Designing a nanobody against a Trp operon repressor homolog

The target was a Trp operon repressor homolog, with this sequence: MSTTPETADFTEWQQVVDLLRQAALEQKDDVMLKLLLTPDEREALLARVNILHELMNGQRSQRKISELLGVGVATITRGSNELKHQSDDTKEWLASLLKKQQQ

The starting nanobody, numbered sequentially like the target, was: EVQLVESGGGTVQPGGSLRLSCEVSGTIFGILRRGWDRQAPGKQRELVATIDVLKDINYADSVKGRFAISRDKDKNTVYLEMNNLKPEDTAVYYCDVKRFVPGTGLVADSWGQGTQVTVSS

Predicted complex (target, then binder):
Amino acid sequence: MSTTPETADFTEWQQVVDLLRQAALEQKDDVMLKLLLTPDEREALLARVNILHELMNGQRSQRKISELLGVGVATITRGSNELKHQSDDTKEWLASLLKKQQQ
Amino acid sequence: EVQLVESGGGTVQPGGSLRLSCEVSGTIFGILRRGWDRQAPGKQRELVATIDVLKDINYADSVKGRFAISRDKDKNTVYLEMNNLKPEDTAVYYCDVKRFVPGTGLVADSWGQGTQVTVSS
């Protein structure tokens, strides 16, 4: 019985990042995200952006963020821990980015 | 706006089972949490079961092990399987969602009109 190796053309995370960067340069990021993500996944992404914004803003406790967004506290704690491992430069960039998107 | 329509309520004997359904329609994108509340006569409305946008499920202590929440993504339907029903489960059961309100930046809750569950003693 002959077996043929099964392969895929996109096998590394960086390849996904490169596709997204190129799509954004061509102003096709909305289309690419809708092709890659189901509606449920897009809803989850929206929720994660709001969690990130709340954590960067720092005005609400993690429990209050959970109550506002209806998302479990454990998920918010993990997001907070991930942020703490980022450099100060990354956090400053992110804070600036999120403030600009709200204007 | 979302519209929520509950069904599946009824009268059962203690130890019985019911399955509630909630059809969600209208502005479906931006839902953060789907769930079931209940309100018995003269009591405050209480949260019974939830499933959030990140797929975490939570139950009130009083129903753990007896109730199960689930959803059908293709039909935008939320279910509550209720087993081993007790007289204290008698209440109007409301489907609820928490969502972003388009164009406002607000987060809001919406409820349906409810479905009666009666467990006769």
């Amino acid at each position: 019985m002959s077996t043929t190796p099964e392969t895929a053309d996109f096998t590394e995370w960086q390849q996904v990042v490169d596709l997204l960067r190129q799509a954004a340069l061509e102003q096709k990021d909305d289309v690419m995200l809708k092709l890659l993500l189901t509606p449920d996944e897009r809803e989850a992404l929206l929720a994660r952006v709001n969690i990130l914004h709340e954590l960067m803003n720092g005005q609400r406790s993690q429990r209050k963020i959970s109550e506002l967004l209806g998302v479990g506290v454990a998920t918010i704690t993990r997001g907070s821990n991930e942020l703490k491992h980022q450099s100060d430069d990354t956090k400053e960039w992110l804070a600036s980015l999120l403030k600009k998107q709200q204007q | 706006e979302v519209q929520l329509v509950e069904s599946g309520g009824g009268t059962v004997q203690p130890g019985g089972s019911l399955r509630l359904s909630c059809e969600v329609s209208g502005t479906i994108f931006g839902i953060l949490r789907r769930g079931w509340d209940r309100q018995a006569p003269g009591k405050q409305r209480e949260l019974v079961a939830t499933i959030d946008v990140l797929k975490d499920i939570n139950y009130a202590d009083s129903v753990k092990g007896r109730f199960a929440i689930s959803r059908d993504k293709d039909k935008n339907t939320v279910y509550l399987e209720m087993n081993n029903l007790k007289p204290e489960d008698t209440a109007v059961y409301y489907c609820d969602v928490k969502r972003f309100v388009p164009g406002t930046g607000l987060v809001a809750d919406s409820w349906g009109q409810g479905t009666q569950v009666t467990v006769s003693s």

All structures and outcomes here were computed, and none was checked by experiment.

Trial 1. L54F/V107M was made in the starting design, the first reference. In the binder's CDR2, Leu54 lay against target Ala44, Arg48, Val71 and Thr75; in CDR3, Val107 touched target Leu68. The predicted grip tightened, and the variant became the reference. Phe54 kept the leucine's partners and added Ala47 and Ile51, while Met107 met Leu69, which binder Phe100 left. The ring probably covered this largely nonpolar patch more fully, though either substitution may have contributed.

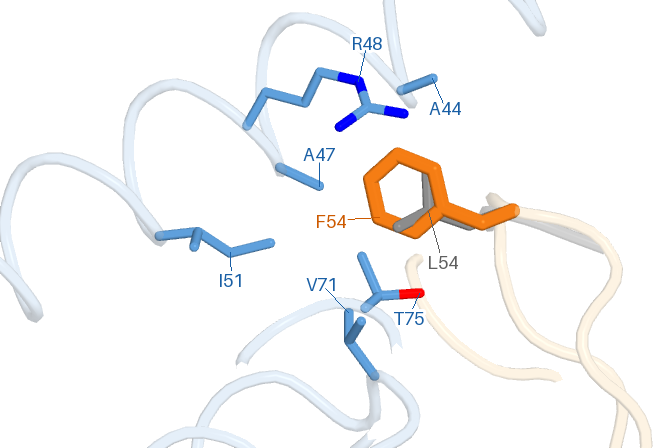
L54F beside target Ala44, Ala47, Arg48, Ile51, Val71 and Thr75, with the old side chain gray, the new one orange and target residues blue. Each close-up shows one of several predicted models, with close polar atoms joined by dashes; some don't hold up in repeat predictions, and the text doesn't count them.

Trial 2. R33Y/V53Y/F100Y/M107Y put tyrosine in all three binding loops. On the target, Arg33 had touched Gly70, Val53 had touched Glu43 and Ala44, Phe100 had met Leu46 and Asn50, and Met107 had met Leu69. The variant lost heavily to the reference on predicted affinity. No reliable pose emerged, so crowding by the new rings was only a possibility.

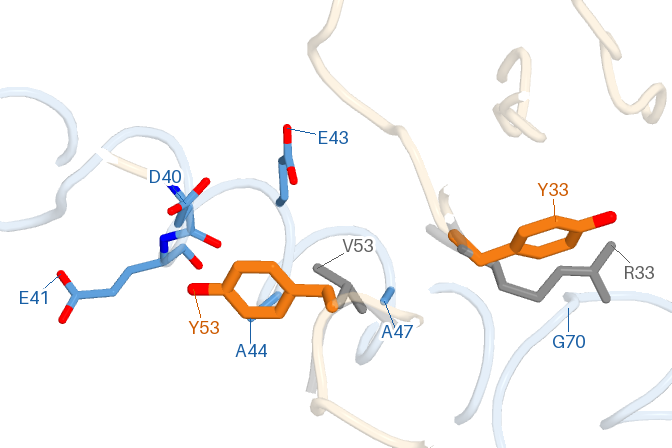
V53Y and R33Y near target Glu43, Ala44 and Gly70.

Trial 3. G30H/M107Y replaced the CDR1 glycine, whose backbone hydrogen-bonded to target Glu43, and the methionine against target Leu69. The binder was predicted to underperform the reference by far. Tyr107 hydrogen-bonded to target Glu54 and contacted Leu68 and Leu69, and binder Arg71 paired with Glu43. His30, however, only grazed Leu46, and hydrogen bonds vanished from binder positions 30 and 31 to Glu43 and from binder Asp52 to Gly72. A side chain at 30 may have distorted the loop.

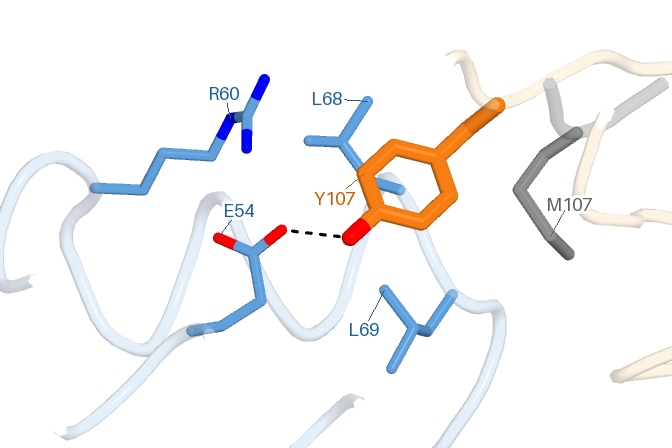
M107Y near target Glu54, Leu68 and Leu69.

Trial 4. F29Y/F54L/D56E/K98T altered a broad stretch of the interface. Phe29 had rested on target Arg42, Glu43 and Leu46, Phe54 had covered the patch around Ala47, Asp56 had hydrogen-bonded to Thr75, and Lys98 had touched Gly70. For predicted binding, the combination was highly detrimental. The complex was too uncertain to read, though shrinking Phe54 plausibly gave up useful packing.

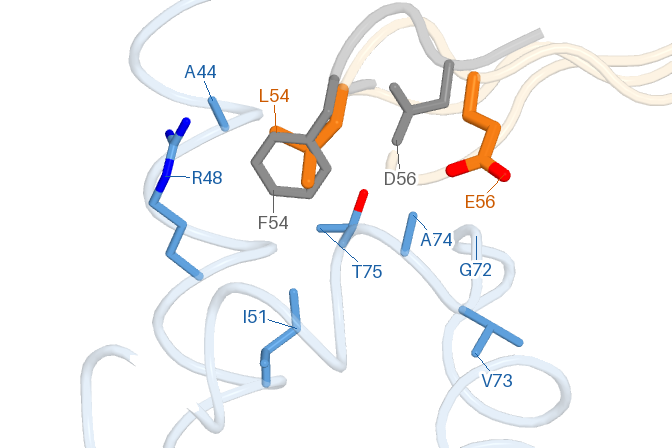
F54L and D56E near target Ala44, Arg48, Ile51 and Thr75.

Trial 5. L32F enlarged a CDR1 residue that sat against target Ala47 and Leu69. The modelled grip tightened, and this variant became the reference. Phe32 retained both partners and reached Leu46, while binder Lys98 gained contact with Leu69. As the only substitution, it earned the credit, probably by burying more of the hydrophobic surface between the target's leucines.

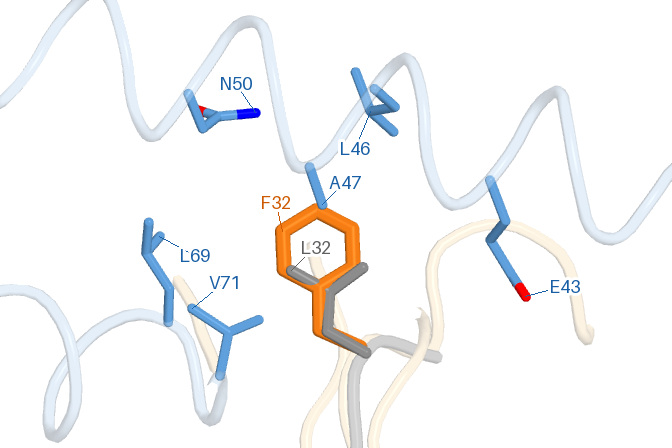
L32F among target Leu46, Ala47 and Leu69.

Trial 6. K98H/L106A changed CDR3, where Lys98 lay on target Leu69 and Gly70 and Leu106 had no lasting partner. The variant won on predicted affinity and replaced the reference. His98 kept the lysine's contacts and hydrogen-bonded to the backbone of Leu68, although binder Met107 drew away from that leucine. Ala106 stayed off the target. The new bond at the end of a target helix may have helped, but the two substitutions were not separated.

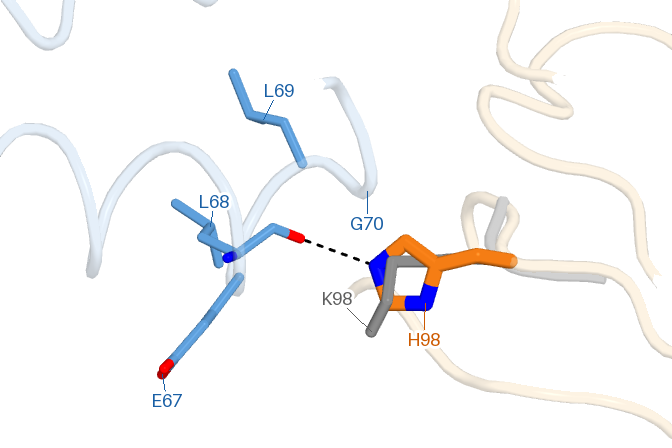
K98H beside target Leu68, Leu69 and Gly70.

Trial 7. F29E/G30Y/D52I/F54H changed CDR1 and CDR2 together. Phe29 and Gly30 had engaged target Glu43, Asp52 had touched Val71 and hydrogen-bonded to the Gly72 backbone, and Phe54 had spanned its nonpolar patch. The binder fell far short of the reference in the prediction, and no dependable pose was found. Glu29 could have been repelled by Glu43, and the Ile52 side chain could not hydrogen-bond, but neither effect was isolated.

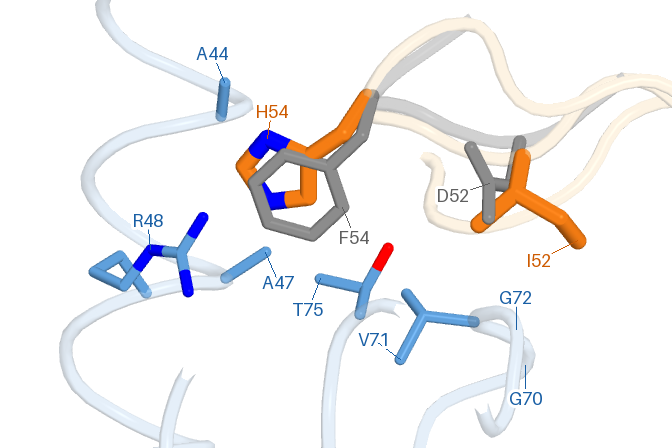
F54H and D52I near target Ala47, Val71, Gly72 and Thr75, with the variant laid onto the earlier design's pose.

Trial 8. K55G removed a CDR2 side chain that made no persistent contact with the target. The substitution was about neutral for predicted binding, and the reference was kept. Gly55 also had no partner, suggesting that the lysine's length and charge mattered little here.

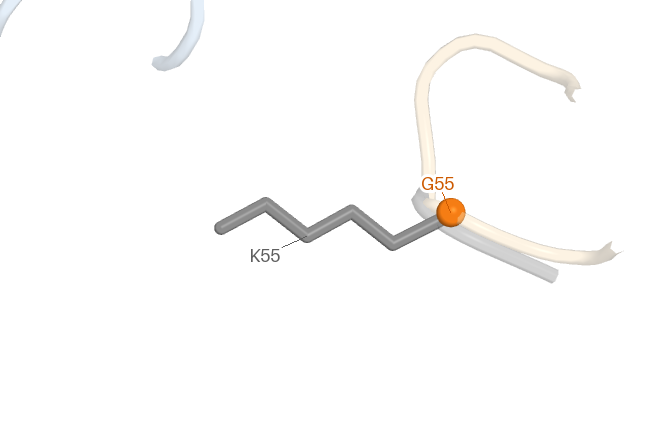
K55G, with no target residue close enough to be drawn.

Trial 9. M107V restored the original valine where methionine now only brushed target Leu68 and Leu69. The predicted grip loosened. Val107 settled against Leu68, and binder Arg71, His98 and Phe100 gained contacts with Glu43, Glu67 and Asn50, respectively. Yet binder Phe29 left Arg42 and Glu43, and Gly30 lost its hydrogen bond. Methionine may therefore have mattered more for how the whole binder sat than for its own packing.

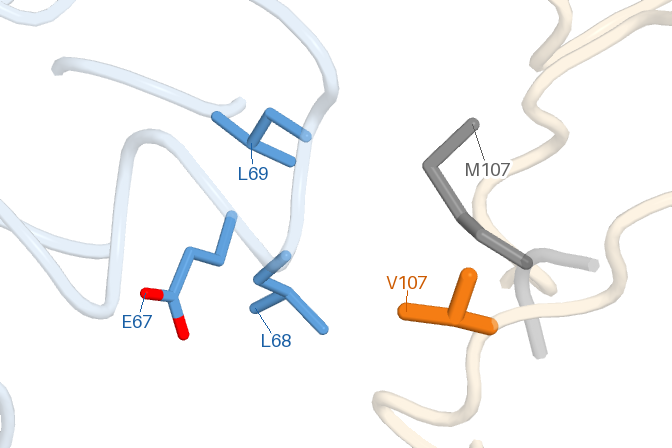
M107V near target Glu67, Leu68 and Leu69.

Trial 10. R34P/V53I replaced Arg34, which formed a salt bridge with target Glu43, and Val53, which touched Glu43 and Ala44. The variant lost badly on computed affinity. Pro34 had no stable partner, and Ile53 touched only Glu43. Binder Ile31 shifted onto Leu46, Ala47 and Leu69, Phe32 left Leu46, and the backbone bonds from Gly30 and Ile31 to Glu43 disappeared. Proline, which removes the charge and constrains the backbone, was the likelier cause of this CDR1 rearrangement.

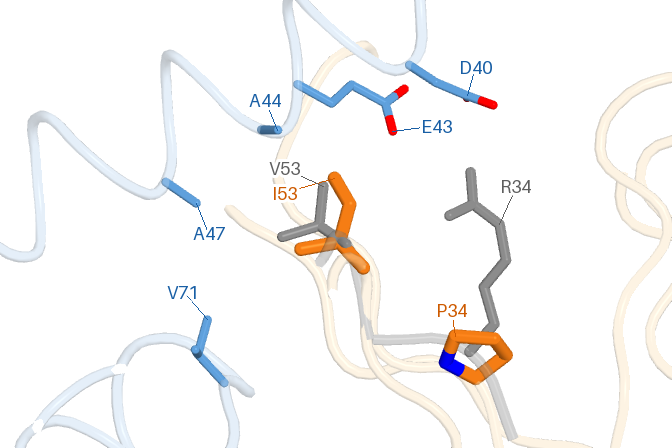
V53I and R34P near target Glu43, Ala44 and Ala47.

Trial 11. F32H/D56G changed the ring against target Leu46, Ala47 and Leu69 and removed the side chain bonded to Thr75. The binder was expected to underperform the reference by a wide margin. His32 kept those partners and added a hydrogen bond to Asn50, but Gly56 made no contact. Both CDR1 backbone bonds to Glu43 were lost, and binder His98 left Gly70. A polar ring may have suited this hydrophobic site poorly, though losing Asp56 could also account for the decline.

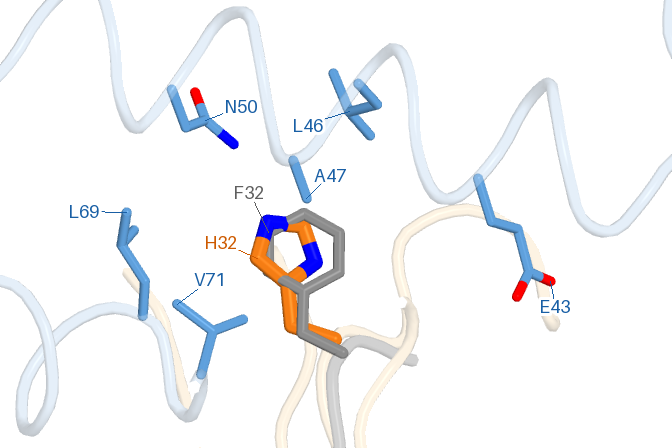
F32H among target Leu46, Ala47, Asn50 and Leu69.

Trial 12. H98W enlarged the residue that hydrogen-bonded to the target's Leu68 backbone and touched Leu69 and Gly70. For predicted binding it was roughly neutral, so His98 stayed. Trp98 preserved the bond and leaned on Leu68 in place of the other two. Both rings carry an NH donor, which may explain why they were interchangeable.

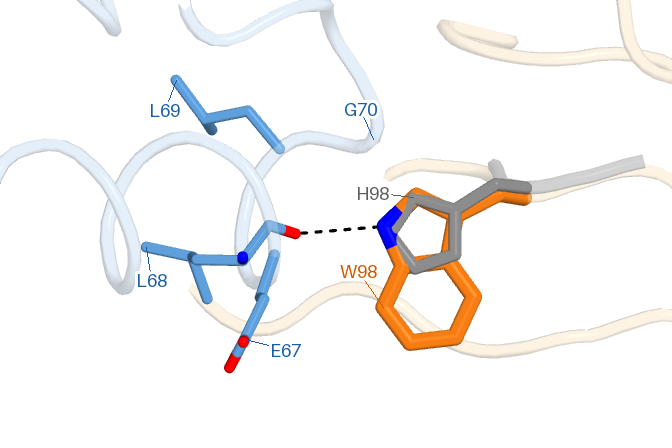
H98W beside target Leu68, Leu69 and Gly70.

Trial 13. F32Y/D52N added a hydroxyl to the ring against target Leu46, Ala47 and Leu69, and neutralized the aspartate bonded to the Gly72 backbone. The modelled grip loosened sharply. With no trustworthy pose, contacts offered no explanation; asparagine might have accepted the hydrogen bond less well, or the hydroxyl might have been costly to bury.

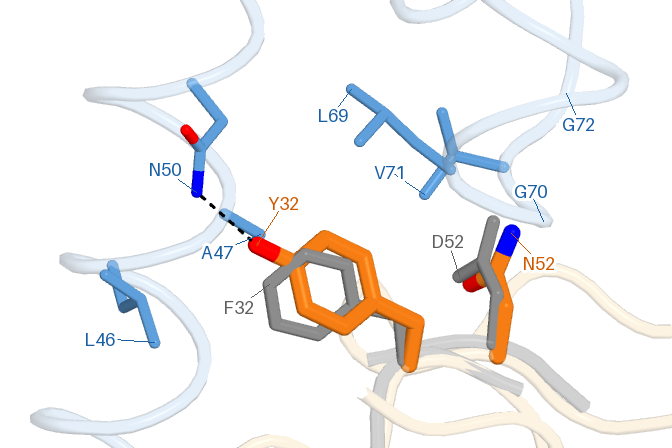
F32Y and D52N near target Leu46, Asn50, Leu69 and Gly72.

Trial 14. F29P/F32L/R33S/D52N replaced both CDR1 phenylalanines flanking target Leu46, the arginine on Gly70 and the aspartate at Gly72. The variant trailed far behind the reference on predicted affinity. Its placement was unresolved. Stripping so much side-chain surface from CDR1 probably hurt, and Asn52 remained a suspect.

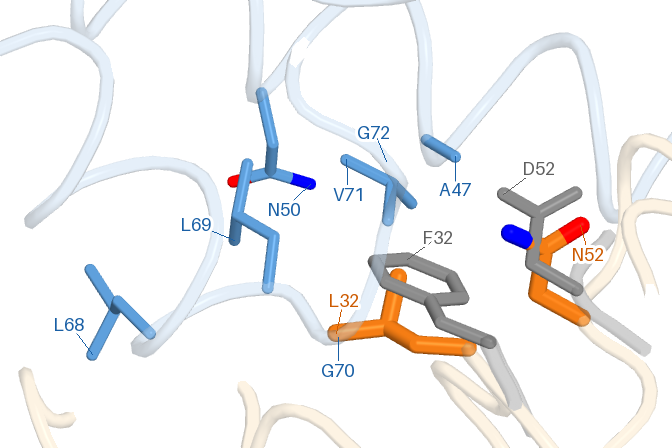
F32L and D52N near target Ala47, Leu69, Val71 and Gly72.

Trial 15. F29W/V53I/K55G/F100L touched all three loops. Phe29 had lain on target Arg42, Glu43 and Leu46, Val53 on Glu43 and Ala44, and Phe100 on Leu46; Lys55 had no partner. The binder was predicted to outperform the reference and took its place. Each new residue kept its predecessor's contacts. Binder Lys73 gained a salt bridge with Asp40 and Met107 engaged Leu68, while His98 left Gly70. Larger side chains at 29 and 53 may have fitted more snugly, but no single substitution could be credited. Retaining Ile53 here strengthened the suspicion of proline in trial 10.

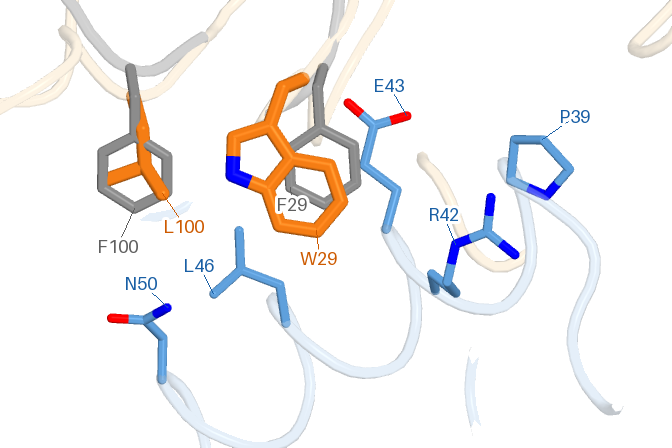
F29W and F100L near target Arg42, Glu43 and Leu46.

Trial 16. F32Y/F54L altered the two rings that shared target Ala47, with Phe32 also on Leu46 and Leu69, and Phe54 reaching from Ala44 to Thr75. The pair was strongly detrimental to predicted binding. Tyr32 hydrogen-bonded to Asn50 and met Val71 but left Leu46, while Leu54 lost Ala47, Ile51 and Val71. Binder Asp56 and Leu100 parted from Thr75 and Leu46, respectively. The new polar bond apparently could not repay the lost packing.

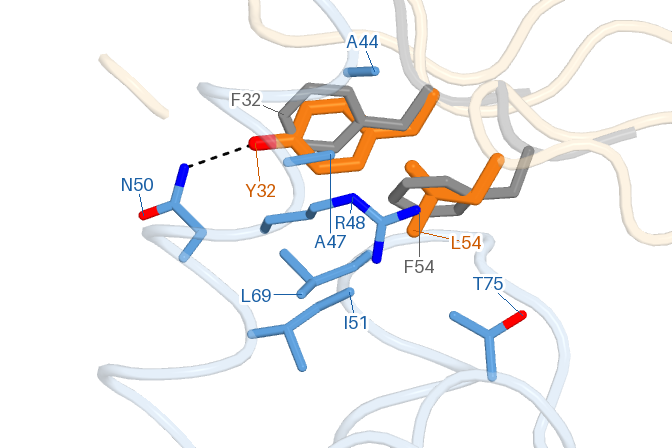
F32Y and F54L near target Ala47, Asn50, Ile51 and Leu69.

The best design came from trial 15 and carried F29W/L32F/V53I/L54F/K55G/K98H/F100L/L106A/V107M. It had a confidently modelled interface and was predicted to bind far better than the start: EVQLVESGGGTVQPGGSLRLSCEVSGTIWGIFRRGWDRQAPGKQRELVATIDIFGDINYADSVKGRFAISRDKDKNTVYLEMNNLKPEDTAVYYCDVHRLVPGTGAMADSWGQGTQVTVSS

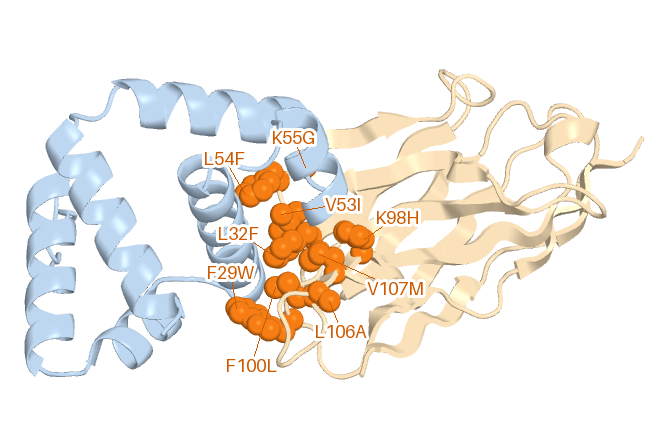
The whole final complex, with the target pale blue, the binder pale orange and side chains that differ from the start as orange spheres.

The predictions favored a hydrophobic center: binder Phe32 against target Leu46, Ala47 and Leu69, and Phe54 across Ala44, Ala47, Arg48, Ile51, Val71 and Thr75. Around it, they favored an aromatic ring at binder position 29, a branched aliphatic residue at 53, a nonpolar one at 100 and methionine over valine at 107. Binder position 55 needed no side chain.

The favored polar contacts ran from the binder's Gly30 and Ile31 backbone to target Glu43, from Asp52 to the Gly72 backbone, from Asp56 to Thr75, from histidine or tryptophan at 98 to the Leu68 backbone, and from framework Arg71 and Lys73 to Asp40.

The predictions argued against bulk at binder position 30, proline at 34, polar rings at 32, a smaller residue at 54 and replacing Asp52 or Asp56, although these were all tested alongside other substitutions. Whenever a CDR1 backbone bond to target Glu43 was seen to break, predicted binding fell, whatever new contacts appeared.